# Substitutions in a minibinder against a Gimesia carboxypeptidase regulatory-like domain-containing protein

The target is a carboxypeptidase regulatory-like domain-containing protein from Gimesia.

Target sequence: MKLQTCLMLILYSAAVIGLGGCNNQSTFERTQVEGVVTLNGNPVEQGVITFIPAGKGASAGAKIESGKFAIPKETGPSPGEYKVEIDSSIPTGKQILDTDGETMVTEYENGIPPRFNRQTELTVTLKEGNNQQLFDLETK

Starting binder sequence: EFVIEEFKRLLKKDGFKVIKYKDGNLILKPIDNDNFAKAFVLLKEILKEYGEEKILEIVKEVQ

Here is the predicted structure of the unmutated complex.
């Protein structure tokens, strides 16, 4: 009974996949992810988007530039559910001491509310192939 | 420990500078580097597990 069920599942998987998967380098699911991030209707000029797996898997991320981001398939996340954290570094217009205590550098602040980064409420499901995502964020 | 060593490796490529945020968080300031997002993810993991003091220690060691 259990053995017979396992054999049927294996046969179906082999037929559907087409068995070209003897080559194990290219058959594992990495997704390509791309999309747009806006805050209050304005493109996020620069930042980072991070995809953190809800289950197993590695985190992946991309630079946000002019409101756009892309994760190529070669470094992309596996299919599954992810929490999304978005961070943006915005200059405050002030200078502060660097971590070395000697150099003056531009002070930055995070332009993205905590509910979209450290305390993120954003989740997505990524599937095989290309994933296009739109993150329309608001401060309120 | 692997996360820390990979973070050090990326910092040594001279593409990144760690600075303090206004609210005390740390960020990477990239010059021009394809690995910016990877380094940023590692920074967040180290902050979460070891805290800000460990990041400053690492920065002092490699920069």
């Amino acid at each position: 009974m259990k053995l017979q069920t396992c054999l049927m599942l294996i046969l179906y998987s082999a037929a559907v996949i087409g068995l070209g998967g003897c080559n194990n380098q290219s058959t594992f699911e990495r997704t390509q992810v791309e999309g747009v991030v806006t805050l209050n209707g304005n493109p996020v000029e620069q930042g980072v988007i991070t995809f953190i797996p809800a289950g197993k898997g590695a985190s992946a991320g991309a630079k946000i530039e002019s409101g756009k981001f892309a994760i190529p398939k070669e470094t992309g996340p596996s299919p599954g559910e992810y929490k999304v954290e978005i961070d943006s570094s915005i200059p405050t217009g002030k200078q502060i001491l660097d971590t070395d205590g000697e150099t003056m550098v531009t002070e930055y602040e995070n332009g993205i509310p905590p509910r979209f980064n450290r305390q993120t409420e954003l989740t997505v499901t990524l599937k095989e192939g290309n994933n296009q995502q739109l993150f329309d964020l608001e401060t309120k | 420990e692997f996360v820390i060593e990979e973070f050090k490796r990326l910092l040594k490529k001279d593409g990144f500078k760690v600075i303090k945020y206004k609210d005390g968080n740390l960020i990477l300031k990239p010059i021009d580097n394809d690995n910016f997002a990877k380094a940023f993810v590692l920074l967040k993991e180290i902050l979460k597990e070891y805290g800000e003091e460990k990041i400053l220690e690492i920065v002092k060691e490699v920069q």

All structures and binding outcomes here are computed from models of the binder with its target, not measured.

## 1. I27W+K44L

Would I27W+K44L make the binder bind any differently from the baseline, here the starting design?

Result: Yes, it is predicted to bind far more weakly. In the baseline, binder Lys44 on helix 2 forms salt bridges with target Glu85 and Asp87, while binder Ile27 on strand 2 grazes target Ser89 and Tyr108. The variant cannot be placed reliably. Leucine's lack of charge, tryptophan's bulk or both could be responsible.

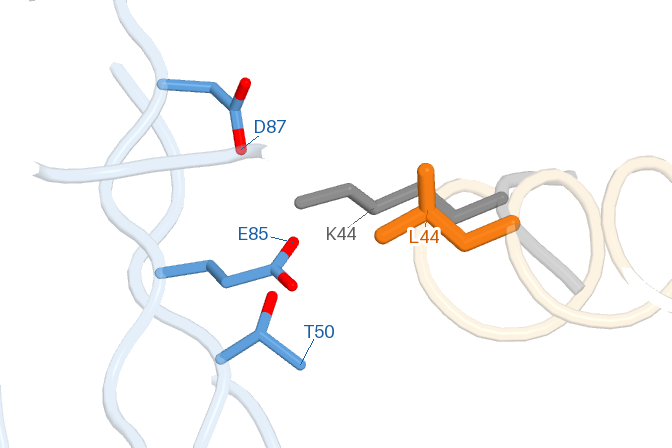
K44L, laid onto the baseline pose near target Thr50, Glu85 and Asp87, with the old side chain gray, the new one orange and target residues blue. Here and below, any dashes link polar atoms that lie close in one sampled model; only those that persist from model to model count as bonds in the text.

## 2. K20I+K29R

Gain, loss or no change from K20I+K29R?

Result: Essentially no predicted change. Binder position 20 gives up only marginal contacts. Binder Arg29 forms a salt bridge with target Asp98 and rests against Val105, but binder Lys17 loses its own bridge to Asp98, so one charge pair may simply replace another.

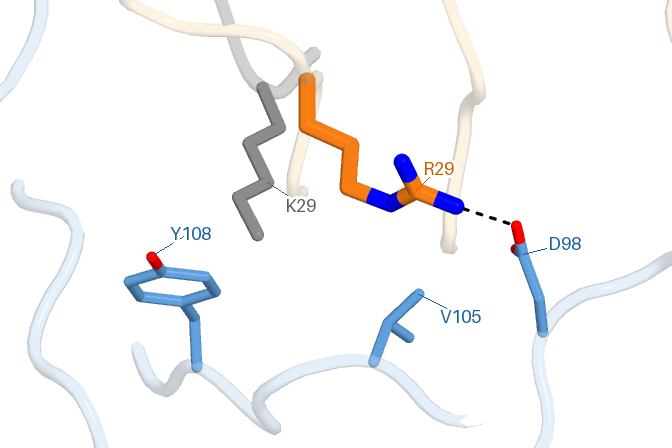
K29R with target Asp98, Val105 and Tyr108.

## 3. F40N+K48R

Would F40N+K48R help or hurt the interaction with the target?

Result: Help, according to the prediction. Binder Arg48 forms a salt bridge with target Glu85, where lysine had no lasting contact. Binder Asn40 keeps phenylalanine's contact with target Val48 but not with Asp87. The added charge pair is a plausible cause, though neither substitution is tested alone. Both enter the baseline.

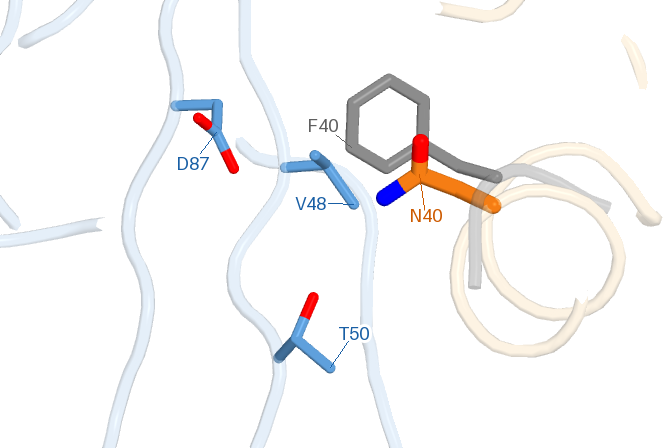
F40N with target Val48, Thr50 and Asp87.

## 4. N33Y+V41E

What is the net effect of adding N33Y+V41E to the baseline?

Result: A large net loss in predicted binding, with no dependable pose. In the baseline, binder Val41 lies against target Ser59 and Ala60, while binder Asn33 has no stable partner. Burying a charge in valine's place could be costly, although the tyrosine may also contribute.

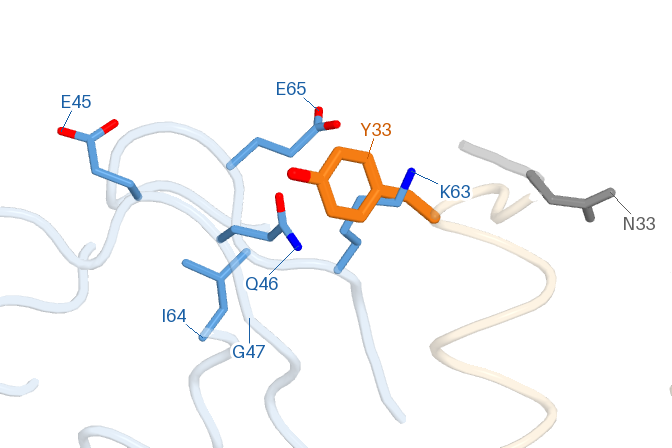
N33Y, laid onto the baseline pose near target Gln46, Gly47 and Lys63.

## 5. K17H+N40F

Which binds the target more tightly, the K17H+N40F variant or the baseline?

Result: Neither; they look equivalent in the models, and the baseline stays. Binder His17 hydrogen-bonds to target Asp98, and binder Phe40 regains contact with target Asp87. Position 40 seems to accept phenylalanine or asparagine, unless the substitutions offset each other.

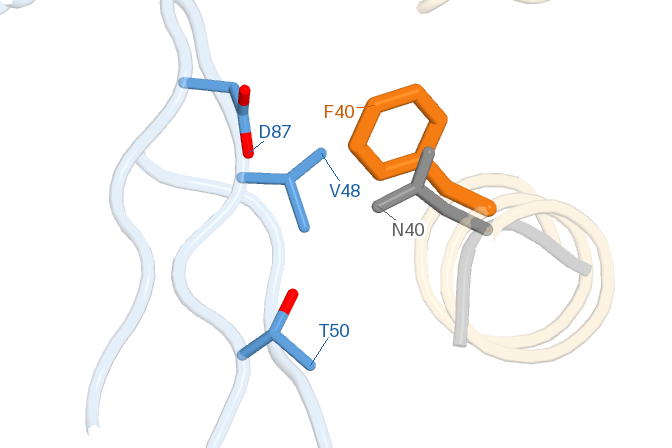
N40F with target Val48, Thr50 and Asp87.

## 6. K44N

Would K44N leave binding any different from the baseline's?

Result: Yes, far weaker in the prediction. Binder Lys44 lies against target Thr50 and pairs its charge with Glu85 and Asp87. The shorter, neutral asparagine trades these contacts for a hydrogen bond to target Arg118. This lone substitution shows that Lys44 matters, probably through its salt bridges.

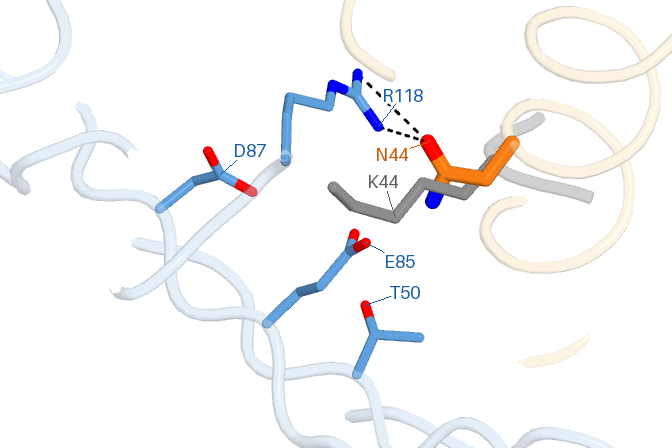
K44N with target Thr50, Glu85, Asp87 and Arg118.

## 7. I19Y+K44N

Does I19Y+K44N bring a gain, a loss or no change?

Result: A large predicted loss. Binder Tyr19 on strand 1 reaches target Val105, but binder Asn44 only brushes target Glu85 and Arg118. Whatever the aromatic contact offers, it does not appear to make up for removing the lysine.

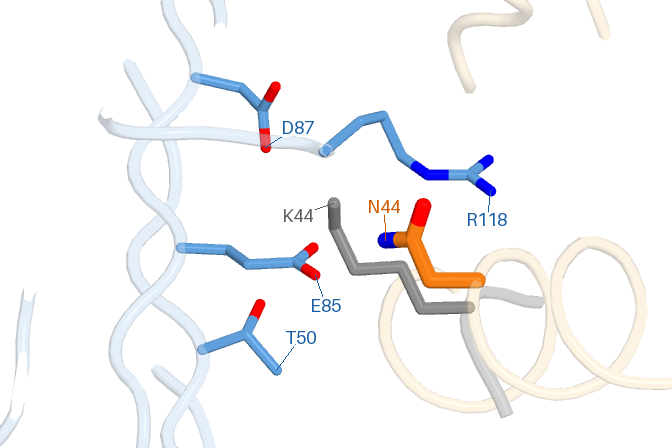
K44N in this variant, with target Thr50, Glu85, Asp87 and Arg118.

## 8. E45N+R48M

Would E45N+R48M help or hurt the interaction?

Result: Hurt, as modelled. Binder Glu45 hydrogen-bonds to target Ser59, and binder Arg48 pairs with target Glu85. Neither replacement keeps a lasting contact, so this stretch of helix 2 loses its polar links to the target. This variant alone cannot tell which loss matters.

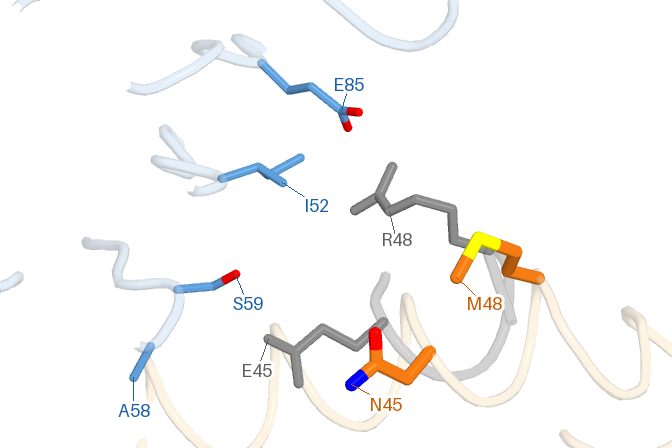
E45N+R48M with target Ile52, Ala58, Ser59 and Glu85.

## 9. N25D+K44H

What is the net effect on binding of N25D+K44H?

Result: A predicted net loss. Binder position 25 touches target Arg118 with either side chain. Binder His44 stays against target Thr50 and hydrogen-bonds to Glu85 and Arg118, but forms no salt bridge. Histidine is mostly uncharged at neutral pH, which may make it an incomplete substitute for lysine.

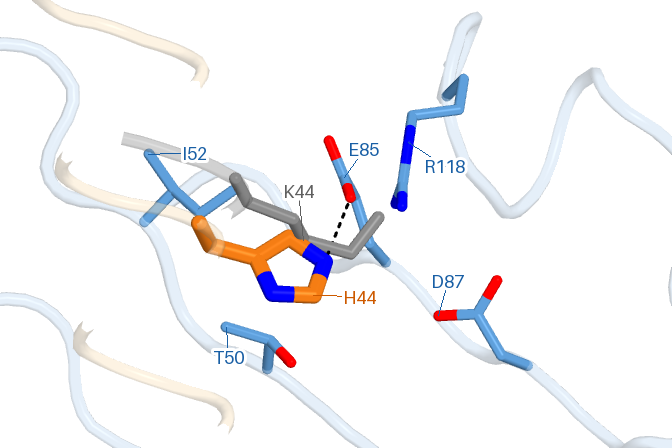
K44H with target Thr50, Ile52, Glu85, Asp87 and Arg118.

## 10. K22D+E45R

Compare K22D+E45R with the baseline: which binds more tightly?

Result: The baseline, by a wide predicted margin. Its Lys22 lies along target Glu107 and shares a backbone hydrogen bond with Tyr108. Aspartate there might be repelled by Glu107, while arginine at binder position 45 might fit poorly beside target Ser59. With no reliable pose for the variant, both ideas remain tentative.

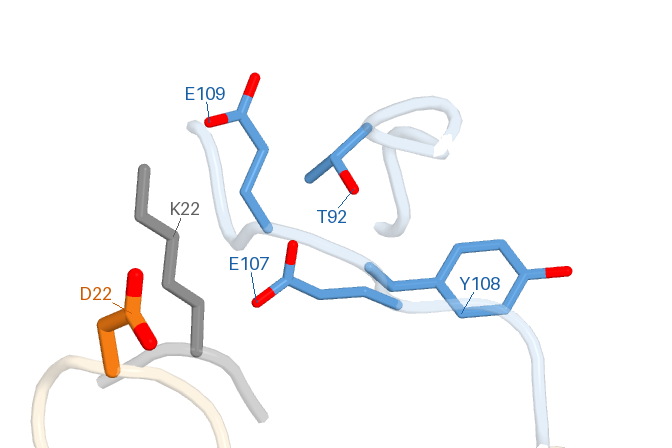
K22D with target Thr92, Glu107, Tyr108 and Glu109.

## 11. K17M+K44E

Would the K17M+K44E variant bind any differently from the baseline?

Result: Yes, it is expected to bind far more weakly. The binder adopts a different pose, in which neither Met17 nor Glu44 holds a contact. Placing a negative charge opposite target Glu85 and Asp87 probably turns attraction into repulsion, though K17M may add to the loss.

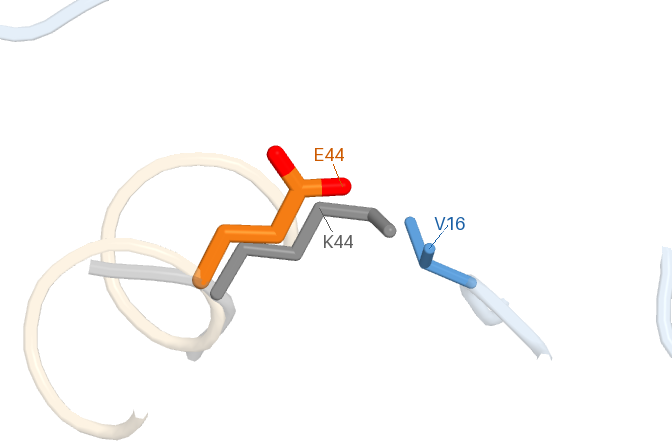
K44E near target Val16, with the baseline binder laid onto the variant's pose.

## 12. K17I

Gain, loss or no change from K17I?

Result: A predicted loss. Binder Lys17 only skims target Asp98 in this baseline, and isoleucine makes no persistent contact. So small a contact change explains little, though a longer-range attraction to Asp98 may be lost.

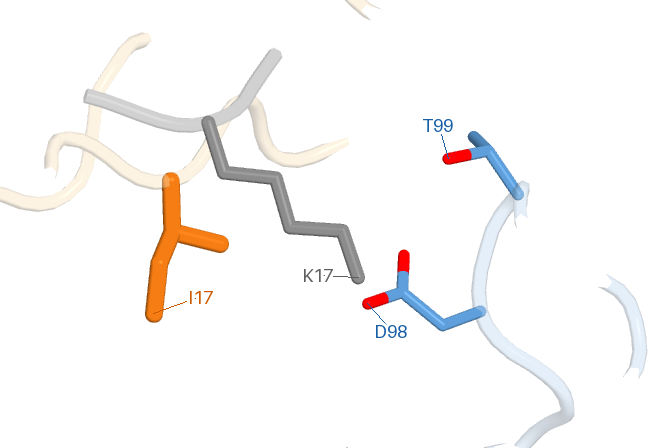
K17I with target Asp98 and Thr99.

## 13. I19R+D32E

Would I19R+D32E help or hurt binding?

Result: Help, and greatly, in the prediction. Where binder Ile19 merely grazes target Tyr108, Arg19 forms a salt bridge with target Asp98 and lies against Val105. Arginine's long chain and charged tip seem to suit this mixed surface. Meanwhile, binder position 32 loses its salt bridge with target Lys63, making Arg19 the likelier contributor, though it is not tested alone. Both substitutions join the baseline.

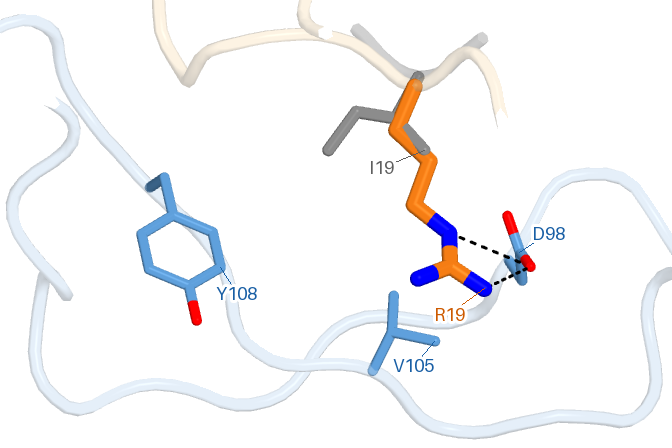
I19R with target Asp98, Val105 and Tyr108.

## 14. K22H

What is the net effect when the baseline takes on K22H?

Result: A net loss in computed binding. Binder His22 keeps the backbone bond to target Tyr108 and the packing against Glu107, and even adds a hydrogen bond to Glu107. These contacts do not explain the loss. Lysine's positive charge may better suit the neighborhood of target Glu107 and Glu109.

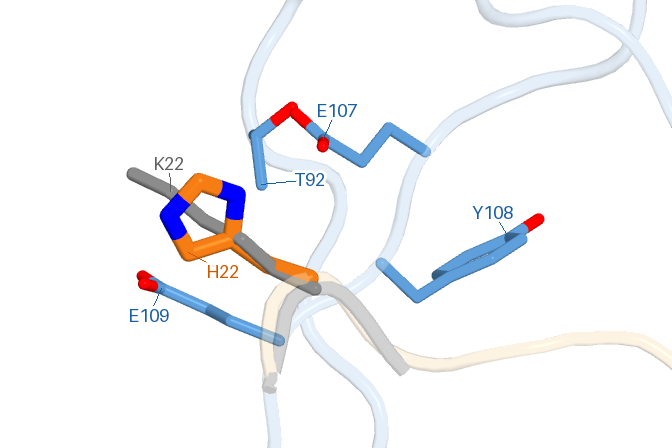
K22H with target Thr92, Glu107, Tyr108 and Glu109.

## 15. K44Q

Which holds the target more tightly, K44Q or the baseline?

Result: The baseline is predicted to, by far. Binder Gln44 makes only glancing contact with target Glu85 and Arg118, losing lysine's salt bridges and its packing against Thr50. Glutamine is longer than asparagine yet also falls far short, suggesting that this site needs charge as well as reach.

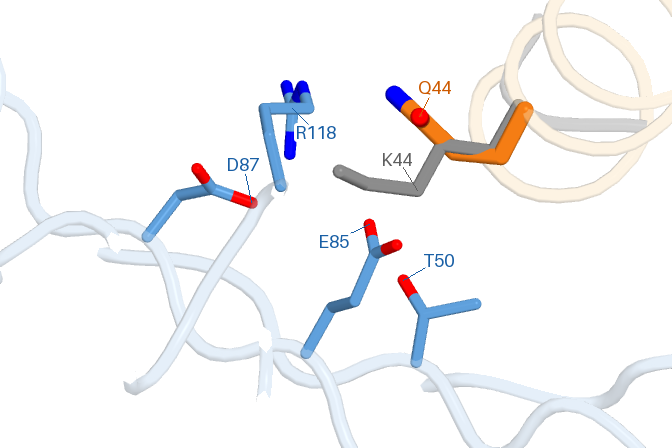
K44Q with target Thr50, Glu85, Asp87 and Arg118.

## 16. Y21D

Would Y21D change how strongly the binder binds?

Result: Yes, it is predicted to bind more strongly, and Y21D is carried forward. Binder Tyr21 on strand 1 hydrogen-bonds to target Ser89 and lies across Tyr108, Glu109 and Asn110, which aspartate scarcely reaches. The contacts do not account for the gain, a reminder that more contact need not mean a better design.

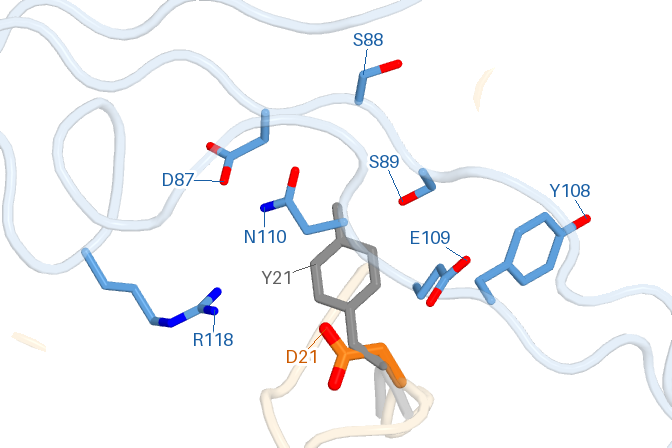
Y21D with target Ser89, Tyr108, Glu109, Asn110 and Arg118.

## 17. N33L+N40Y

Is N33L+N40Y a gain, a loss or no change?

Result: A large predicted loss. Binder Leu33 has no stable target partner, while binder Tyr40 sits against target Val48 and Asp87. Phenylalanine makes the same contacts in variant 5 without evident harm, so ring size alone is an unconvincing explanation. Tyrosine's hydroxyl or the leucine in the loop could be at fault.

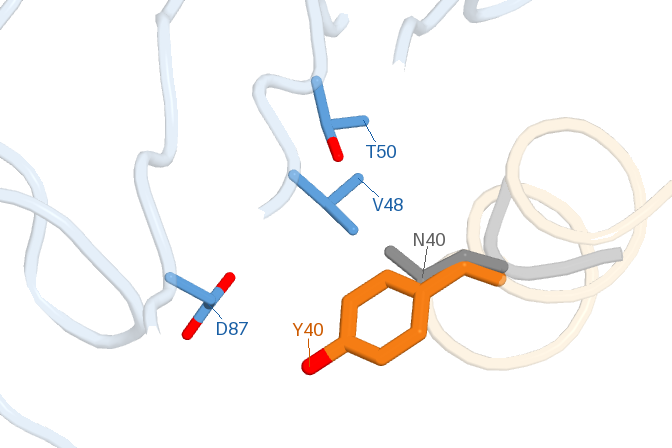
N40Y with target Val48, Thr50 and Asp87.

## 18. E45S

Would E45S help or hurt the interaction?

Result: Neither, really, in the prediction, so the baseline keeps Glu45. Serine gives up glutamate's hydrogen bonds to the side chain and backbone of target Ser59, which therefore seem dispensable. This hints that the loss in variant 8 owes more to R48M, although the baseline and the replacement at position 45 differ.

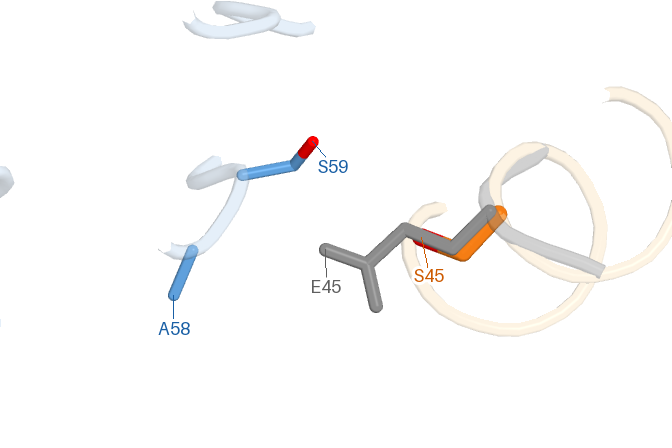
E45S with target Ala58 and Ser59.

## 19. D21I

What is the net effect on binding of D21I?

Result: A large net loss in predicted binding. Binder Ile21 restores packing against target Tyr108, Glu109 and Asn110. Both tyrosine and isoleucine thus touch more of the target than aspartate and fare worse. The position may prefer a small or acidic side chain, but the contacts do not show why.

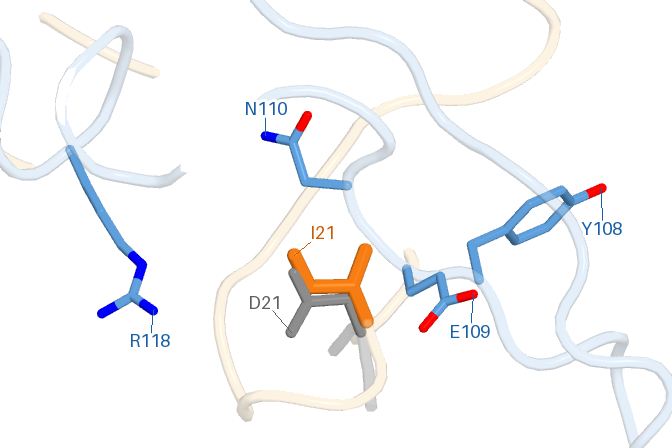
D21I with target Tyr108, Glu109, Asn110 and Arg118.

## The best design and what this target wants

The best design is variant 16, which carries I19R+Y21D+D32E+F40N+K48R and is predicted to bind far better than the start, with a confidently modelled interface.

Final binder sequence: EFVIEEFKRLLKKDGFKVRKDKDGNLILKPIENDNFAKANVLLKEILREYGEEKILEIVKEVQ

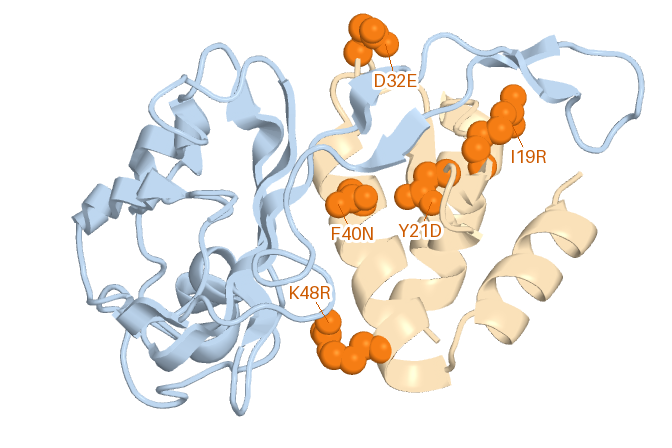
The final complex, with the target pale blue, the binder pale orange and side chains that differ from the start as orange spheres.

The predictions favor long, positively charged side chains facing the target's acidic residues. The clearest case is binder Lys44, paired with target Glu85 and Asp87. They also favor binder Lys22 beside target Glu107 and Glu109 and, on evidence from paired substitutions, binder Arg19 against target Asp98 and Val105. Binder Arg48, also introduced in a pair, first bridges to target Glu85 but meets Ile52 and Ser59 in the final model.

Around these charges, binder Phe36, Ala37 and Val41 offer nonpolar packing against target Val48 and the stretch from Ser59 to Lys63. Binder Asn25 hydrogen-bonds to target Arg118, and the binder backbone at positions 22 and 31 bonds to target Tyr108 and Lys63, respectively. None of these contacts is tested in isolation. Binder position 21 does best with aspartate, while position 45 accepts glutamate or serine.

The predictions argue against replacing binder Lys44 or Lys22, and against isoleucine at position 17 or a bulky hydrophobic residue at 21. Glutamate at 41 and tyrosine at 40 are also suspect, though each appears only alongside another substitution.